Q: What chemical problem does this site pose?

A: The target, an NAD(P)-dependent oxidoreductase from Pseudomonadota, presents a mostly helical surface where alanines and larger nonpolar residues lie among polar and charged ones. A binder must cover the greasy parts without stranding polar groups away from water. All binding effects described here, structures and outcomes alike, are computed predictions, not laboratory measurements.

Q: The target sequence is: MQKVLVTGGAGFIGSHVVDELVARGDDVHVIDNFFNGHREHLSLPEGNIHEGDLRDQAWMRETLAKIAPQRVFHLAAIHFIPYCNEHPTESVMINIQGTQNLLDALEGTPTERLFFASTAAVYPPKEGEHLETDPIDPMDVYGATKAAGEALVRGWAKGSGKAVAVGRLFNAVGHRETNPHLLPDIMDQLIAGKRTIALGNLDPRRDYIDARDMARAILAASDHVATGSDVFNIGANRQYSVVEVVEMFSEALGEKIEIVQDQARVRKVERPSLLAGIGKLSGATGWKPEIGLDRTLAELVAVEPANG

The starting minibinder is: SEELREEEEIAGELVRSLTFLIEQAGGDKEIIENILDLFYDSVARSVQKFPAGRKLVEELERKRN

Predicted structure:
């Protein structure tokens, strides 16, 4: 049993990480500002839930001193690219300054290991697998803030002698997803009763990983890095087009779903493919994704039976 | 050495990311000032431990005016 802090633990990915840590018997604490987080995702004592903002340096110092965690999973950030593009100052202050505030607040605590949630958005566009040895060249504000965060946490590990695992997260899917990505958009239309759905770009391919597989990968990466720093891609190593995802929804629902491309939803600039090379993490830890996208979609459809 | 090379890589990645964010600001003074404050108040002290970081801070200061 260890005392563990998950920043962003009430959010989509964070709540699955909290579930895994609780299941293994850890004393789990959460910091969340509840912008996208939900208390109903958590089965924790009230005293273990700390509502606050990463940008508040004094609050962070007081809270980290009170918690005194042995391990930290830093997932709190603004993760939605369109929002970051529209609010660059807020994104910098939360994703970069917030990360630095956390690192400063760790001084004097017993923390020996940190996990940092980075992103595949740090990579330039590429056909084929992204590898951890690929250059970092982000195309947007979100990717740039996370690339800066990677440098901050690596510098912290070197300066403190502590350990950092950096996870470059690909597209997480599953229960509790809240940002308006492809799967929630499709689900919203299906729940509204539509079987002809309106979508934008149909050709982009993405690597979708079930949030439960991602949570286990996050724990595996953190458990593996005992000294220094290291970087791991976290994805399913399979990619699907929008059309293929809709076909999988049709199979899960048992009904034909038709697509109408809505020109108002078509984006002119779009990363054409995204695929995680995951051999580094799987080779180091034995972790591998176990939940296929077909199963994830079937579970999503089953949880929302209209009258069934 | 291997340690010096890693320090230079960390400093380079941070500076490149901050430079990108300054360029994306498009002249917005508030965004640029926030990035520069972050750089000098919390981050620059860390990168100035490395020769590459010190050189870059000097370069940025020359270009600031």
């Amino acid at each position: 049993m260890q005392k563990v802090l998950v920043t962003g633990g009430a959010g989509f990915i964070g709540s699955h990480v909290v579930d895994e840590l609780v299941a293994r018997g850890d004393d789990v604490h959460v910091i969340d500002n509840f912008f996208n987080g939900h208390r109903e995702h958590l089965s924790l004592p009230e005293g273990n839930i700390h509502e606050g903002d990463l940008r508040d340096q004094a609050w962070m110092r007081e809270t980290l001193a009170k918690i005194a965690p042995q391990r930290v999973f830093h997932l709190a950030a603004i993760h939605f690219i369109p929002y970051c593009n529209e609010h660059p100052t807020e994104s910098v202050m939360i994703n970069i300054q917030g990360t630095q505030n956390l690192l400063d607040a760790l001084e004097g605590t017993p923390t020996e290991r940190l996990f940092f949630a980075s992103t595949a958005a740090v990579y330039p566009p590429k056909e084929g697998e992204h590898l951890e040895t690929d250059p970092i060249d982000p195309m947007d504000v979100y990717g740039a803030t996370k690339a800066a965060g990677e440098a901050l946490v690596r510098g912290w590990a070197k300066g403190s002698g502590k350990a950092v695992a950096v996870g470059r997260l690909f597209n997480a899917v599953g229960h509790r997803e809240t940002n308006p990505h492809l799967l929630p958009d499709i689900m919203d239309q299906l729940i509204a009763g539509k079987r002809t759905i309106a979508l934008g770009n149909l050709d982009p391919r993405r690597d979708y990983i079930d949030a439960r597989d991602m949570a286990r990968a996050i724990l595996a990466a953190s458990d593996h890095v005992a000294t220094g720093s290291d970087v791991f891609n976290i994805g399913a190593n399979r990619q699907y087009s929008v059309v293929e995802v809709v076909e999988m929804f049709s199979e899960a629902l048992g009904e034909k779903i038709e697509i109408v491309q809505d020109q108002a939803r078509v984006r002119k600039v779009e990363r054409p493919s995204l695929l995680a090379g995951i051999g580094k993490l799987s080779g180091a830890t034995g972790w591998k994704p176990e939940i296929g996208l077909d199963r994830t979609l079937a579970e999503l459809v089953a949880v929302e039976p209209a009258n069934g | 050495s291997e340690e010096l090379r890693e320090e230079e890589e960390i400093a380079g990645e941070l500076v490149r990311s901050l430079t990108f964010l300054i360029e994306q600001a498009g002249g917005d003074k508030e965004i640029i000032e926030n990035i520069l404050d972050l750089f000098y108040d919390s981050v620059a002290r860390s990168v100035q431990k490395f020769p590459a970081g010190r050189k870059l801070v000097e370069e940025l200061e020359r270009k600031r005016n």

What does Glu9→Gly/Leu21→Phe do to this binder?

A: In its first helix, Glu9 grazes target Arg154, while Leu21 rests against target Val92, Val141, Ala144 and Thr145. The candidate greatly underperforms the start in silico. No reliable pose emerges; glycine may loosen the helix, and phenylalanine may crowd the interface.

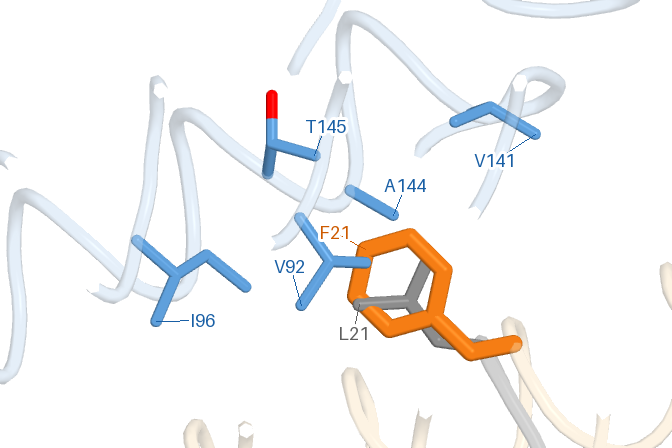
Leu21→Phe, with the old side chain gray, the new one orange, and target residues including Val92, Val141 and Ala144 blue. In every panel, a dashed line is a polar contact in that particular model; the text follows the consensus of the predictions, so the two can differ.

Q: What about Glu6→Lys/Ile10→Ala/Ile31→Phe/Leu38→Ile?

A: Glu6 pairs with target Lys158, and Ile10 covers target Ala151, Arg154 and Gly155. In the second helix, Ile31 meets target Pro88, and Leu38 target Ile96 and Gln97. This set also underperforms badly in silico. It has no dependable placement, so charge repulsion and lost packing are only possibilities.

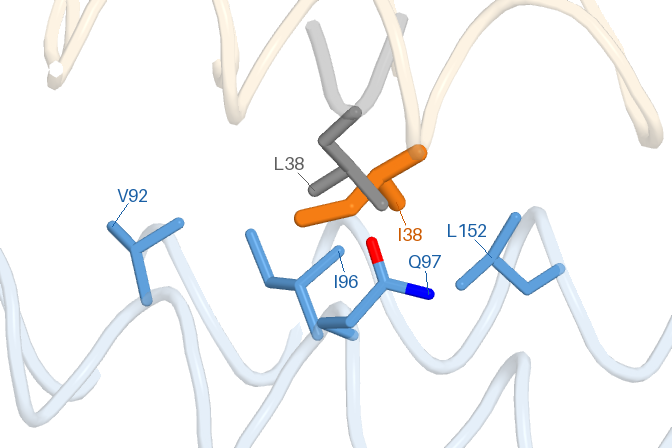
Leu38→Ile beside target Val92, Ile96 and Gln97.

Q: And Leu14→Met?

A: Leu14, in the first helix, lies over target Ala148, Ala151 and Leu152. Methionine underperforms in silico. Its pose is uncertain, but compact, branched leucine may fit this patch more snugly.

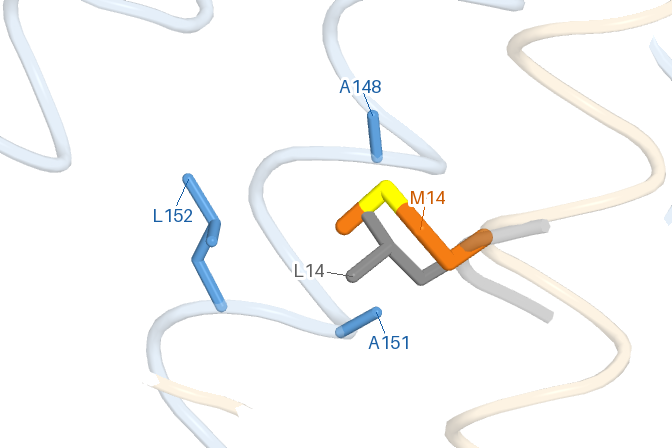
Leu14→Met with target Ala148, Ala151 and Leu152.

Q: How does Leu38→Ile fare alone?

A: Replacing the leucine that touches target Ile96 and Gln97, it far outperforms the start in silico and becomes the incumbent, the design that subsequent mutations build on. Isoleucine meets target Val92 and Met93. Binder Phe39 gains target Ile96, and binder Ser17 and Arg45 hydrogen-bond to the target's Ala144 backbone and Asn101 respectively, although binder Ser42 loses its bond to target Gln97. Branching nearer the backbone may reseat the helices, a benefit apparently masked earlier by the accompanying mutations.

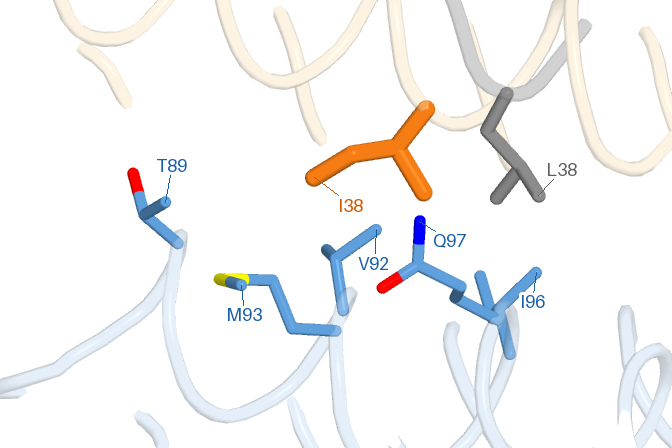
Leu38→Ile among target Val92, Met93, Ile96 and Gln97.

Q: What comes of Glu6→Asp/Glu7→Arg/Ser42→Ala/Ser46→Ala?

A: Glu6 now pairs with target Arg154 and Lys158, and Glu7 leans on that lysine. Ser42 contacts target Gln100, while Ser46 brushes target Gln100 and Leu152. In silico, the candidate underperforms by a wide margin. Asp6 keeps only Lys158, Arg7 has no stable partner, and the alanines preserve the serines' contacts, suggesting poorer charge matching as the cause.

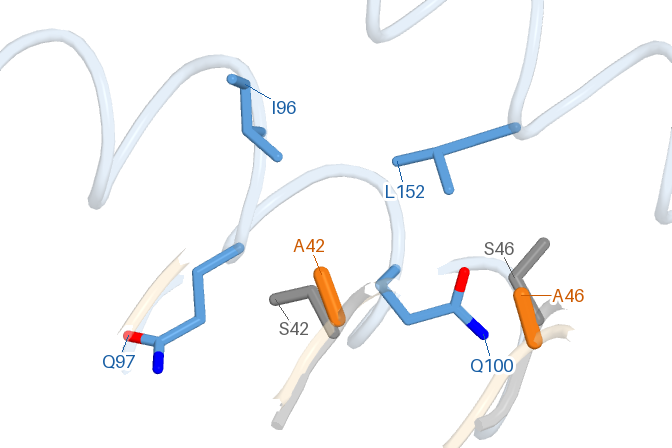
Ser42→Ala/Ser46→Ala near target Gln100 and Leu152.

Q: And Leu21→Phe by itself?

A: The incumbent's Leu21 nestles against target Val92, Val141 and Ala144. Phenylalanine heavily underperforms in silico. It additionally reaches target Ile96 and Thr145, but binder Asn34 leaves target Thr89. The ring may wedge the second helix away, so touching more need not mean fitting better.

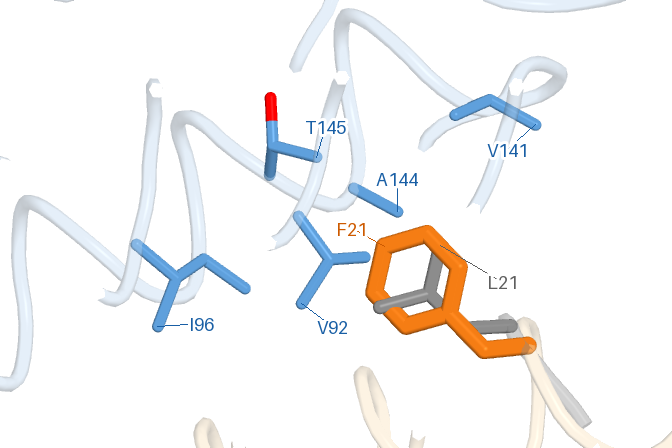
Leu21→Phe amid target Val92, Ile96, Val141, Ala144 and Thr145.

Q: What does Glu6→Tyr/Leu14→Phe do?

A: It replaces the salt bridges to target Arg154 and Lys158 and the leucine over target Ala148, Ala151 and Leu152. The pair underperforms sharply in silico. Tyr6 hydrogen-bonds to the target's Ser229 and Arg154 backbone, while Phe14 loses Ala148. The new bonds probably cannot repay the lost charge pairing or altered fit.

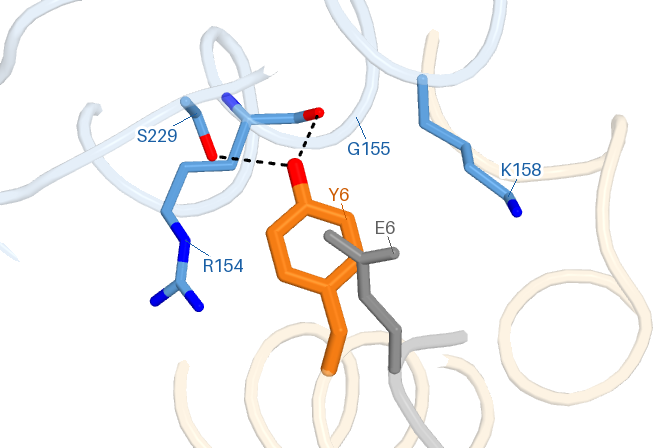
Glu6→Tyr with target Arg154, Lys158 and Ser229.

Q: How about Leu4→Glu/Arg16→Lys/Ser42→Val/Lys63→Arg?

A: Of these, only Ser42 has a steady partner, target Gln100. The candidate outperforms the incumbent in silico, and all four mutations carry forward. Val42 spans target Ile96, Gln97, Gln100 and Leu152, while binder Lys16 and Asp41 hydrogen-bond to the target's Ile136 backbone and Gln97 respectively. Added nonpolar packing plausibly helps, but no mutation's share is isolated.

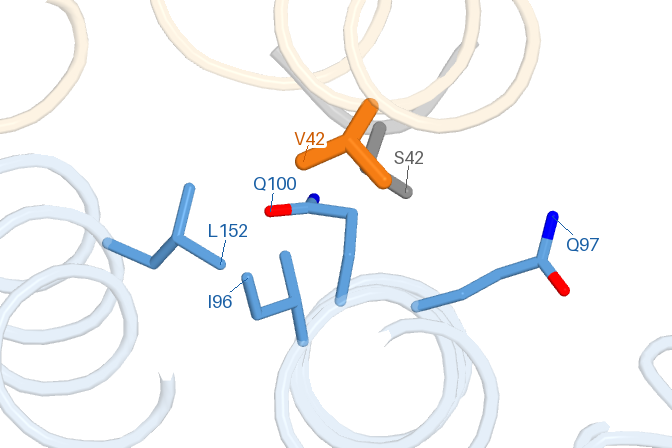
Ser42→Val facing target Ile96, Gln97, Gln100 and Leu152.

Q: What happens with Leu21→Glu/Ile35→Leu?

A: Leu21 occupies the patch at target Val92, Val141 and Ala144; Ile35, in the second helix, just skims that Val92. This candidate severely underperforms in silico. No trustworthy pose results, perhaps because burying a carboxylate among nonpolar groups is costly.

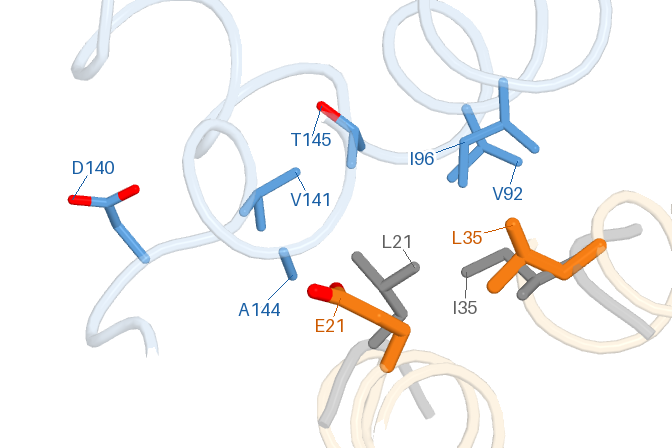
Leu21→Glu/Ile35→Leu laid onto the earlier design's pose, near target Val92, Val141 and Ala144.

Q: And Glu13→Asp?

A: Glu13, in the first helix, lightly touches target Ile136 and Ala151. Aspartate roughly ties in silico, so the incumbent stays. Asp13 forms a salt bridge with target Arg154, a gain possibly offset by aspartate's weaker preference for helices.

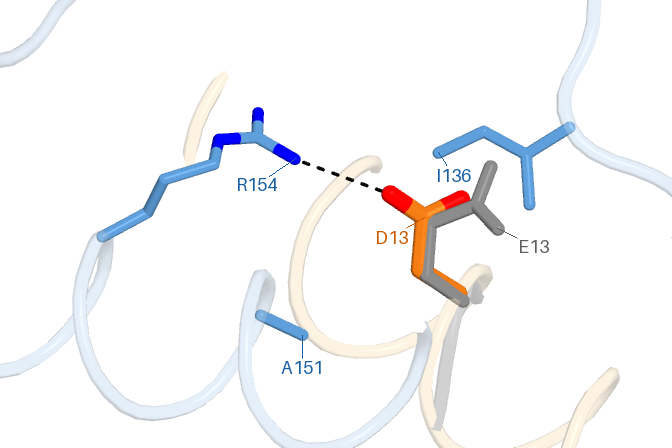
Glu13→Asp beside target Ile136, Ala151 and Arg154.

Q: What of Ile10→Glu/Val42→Asn?

A: Ile10 lies against target Ala151 and Arg154, and Val42 against target Ile96, Gln97, Gln100 and Leu152. In silico the pair greatly underperforms. Its placement is unresolved; both mutations put polar groups where nonpolar packing is probably needed.

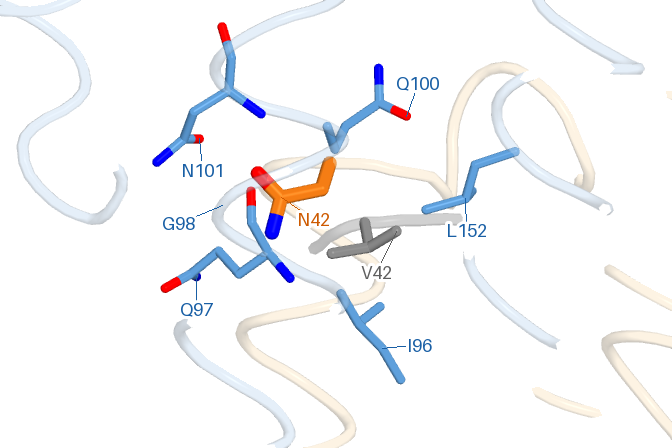
Val42→Asn overlaid on the earlier design's pose, with target Ile96, Gln97, Gln100 and Leu152.

Q: How does Ser46→Asp compare?

A: Ser46, late in the second helix, makes only glancing contact with target Gln100 and Leu152. Aspartate underperforms in silico. It reaches target Gly155 and Trp156, while binder Ile31, Asn34 and Ile38 lose target Pro88, Thr89 and Gln97 respectively. The helix may tilt, gaining at one end and lifting at the other.

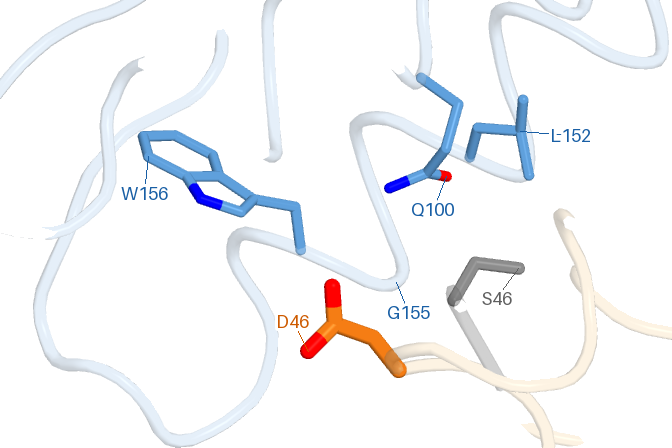
Ser46→Asp among target Gln100, Leu152, Gly155 and Trp156.

Q: And Glu9→Arg/Glu13→Pro?

A: In the incumbent, Glu9 forms a salt bridge with target Arg154, and Glu13 grazes target Ile136 and Ala151. Together the mutations underperform in silico. Arg9 finds no lasting partner, while Pro13 meets target Ile136 and Ala147. Charge reversal, proline's disruption of the helix, or both could be responsible.

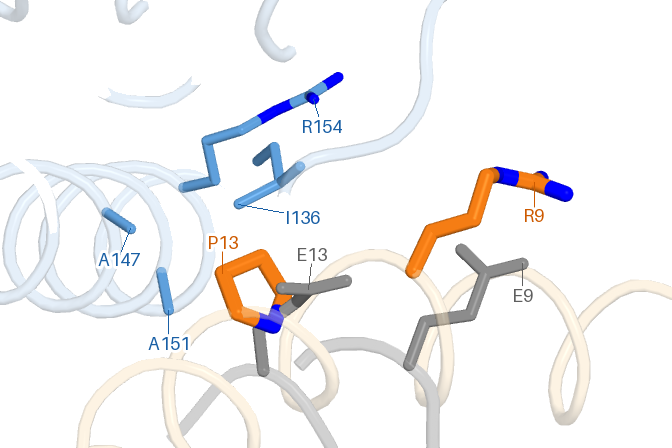
Glu9→Arg/Glu13→Pro near target Ile136, Ala147 and Arg154.

Q: What does Phe50→Leu change?

A: Phe50, in the loop after the second helix, rests on target Lys158. The leucine version underperforms in silico. It makes no steady target contact, suggesting that the ring's reach and broad face matter.

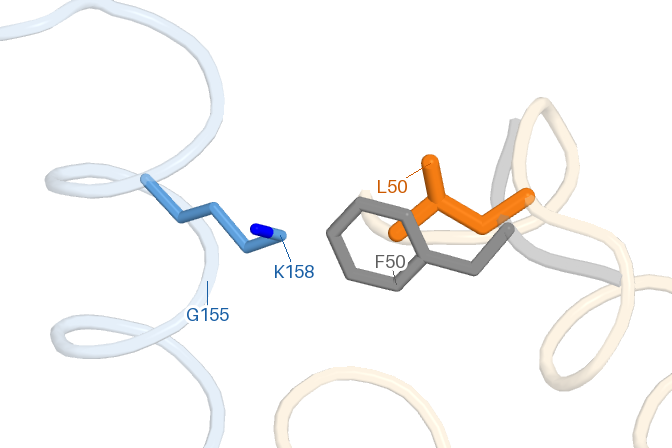
Phe50→Leu with target Gly155 and Lys158.

Q: What about Phe39→Trp/Ser46→Gln?

A: Phe39, midway along the second helix, touches target Ile96, and Ser46 skims target Gln100 and Leu152. This candidate underperforms markedly in silico, falling far behind. Trp39 adds target Ala148 and Gln46 settles against the serine's partners, but binder Ser17 loses its hydrogen bond to the Ala148 backbone. The extra bulk may disturb how the helices sit.

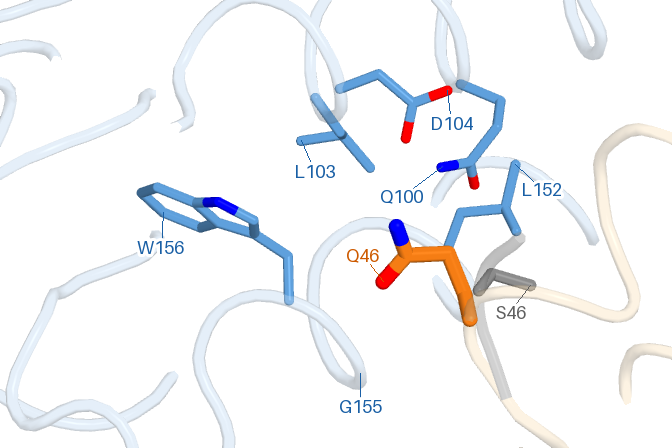
Ser46→Gln beside target Gln100, Leu152 and Trp156.

Q: And Val15→Ala/Ser17→Ala?

A: In the first helix, Val15 has no stable target contact, while Ser17 touches target Ala148 and hydrogen-bonds to the target backbone there and at Ala144. In silico, the pair outperforms the incumbent and replaces it. Ala17 keeps the Ala148 packing without those bonds, Ala15 stays uninvolved, and binder Asp41 loses its bond to target Gln97. The contacts do not explain the gain; alanine's helix preference and easier burial might.

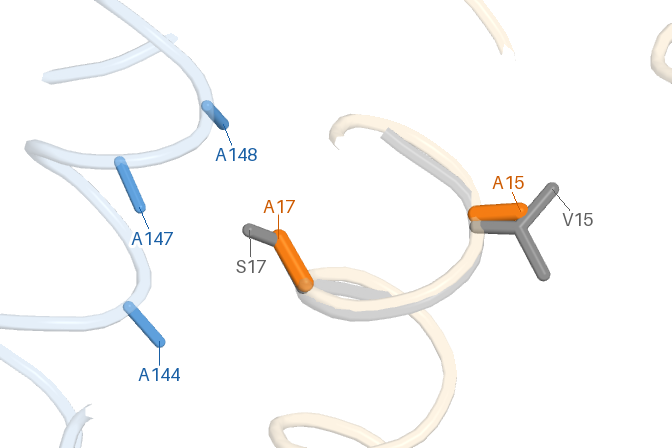
Val15→Ala/Ser17→Ala with target Ala144, Ala147 and Ala148.

Q: Which design is best overall?

A: That incumbent, which far outperforms the start in silico and has a confidently predicted interface. It carries Leu4→Glu/Val15→Ala/Arg16→Lys/Ser17→Ala/Leu38→Ile/Ser42→Val/Lys63→Arg.

Its sequence is: SEEEREEEEIAGELAKALTFLIEQAGGDKEIIENILDIFYDVVARSVQKFPAGRKLVEELERRRN

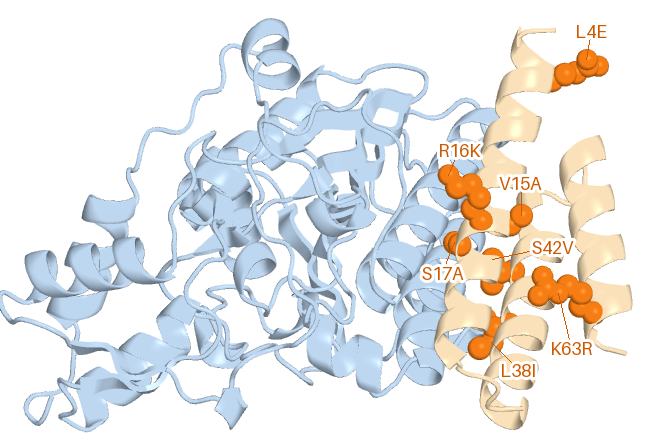
The whole final complex, with the target pale blue, the binder pale orange and side chains that differ from the start as orange spheres.

Q: What does this target want from a binder?

A: The predictions favor a closely fitted nonpolar core. On the first helix, Ile10, Leu14, small Ala17, Phe20 and Leu21 cover the target's surface around Ala144, Ala148 and Ala151. On the second, Ile38, Phe39 and Val42 cover target Val92, Met93 and Ile96, with isoleucine at 38 the only gain traced to a single mutation.

At the rim, they favor binder glutamates at 3, 6, 7 and 9 facing target Arg154 and Lys158, with aromatic Phe50 against that lysine. Binder Lys16 reaches the target's Ile136 backbone, and binder Arg45 meets target Asn101 and Asp104.

They disfavor phenylalanine at 21, methionine at 14, aspartate at 46 and leucine at 50. Less certainly, since the evidence comes from combined mutations, they discourage polar or bulkier core residues, loss of the acidic rim, and glycine or proline in the first helix.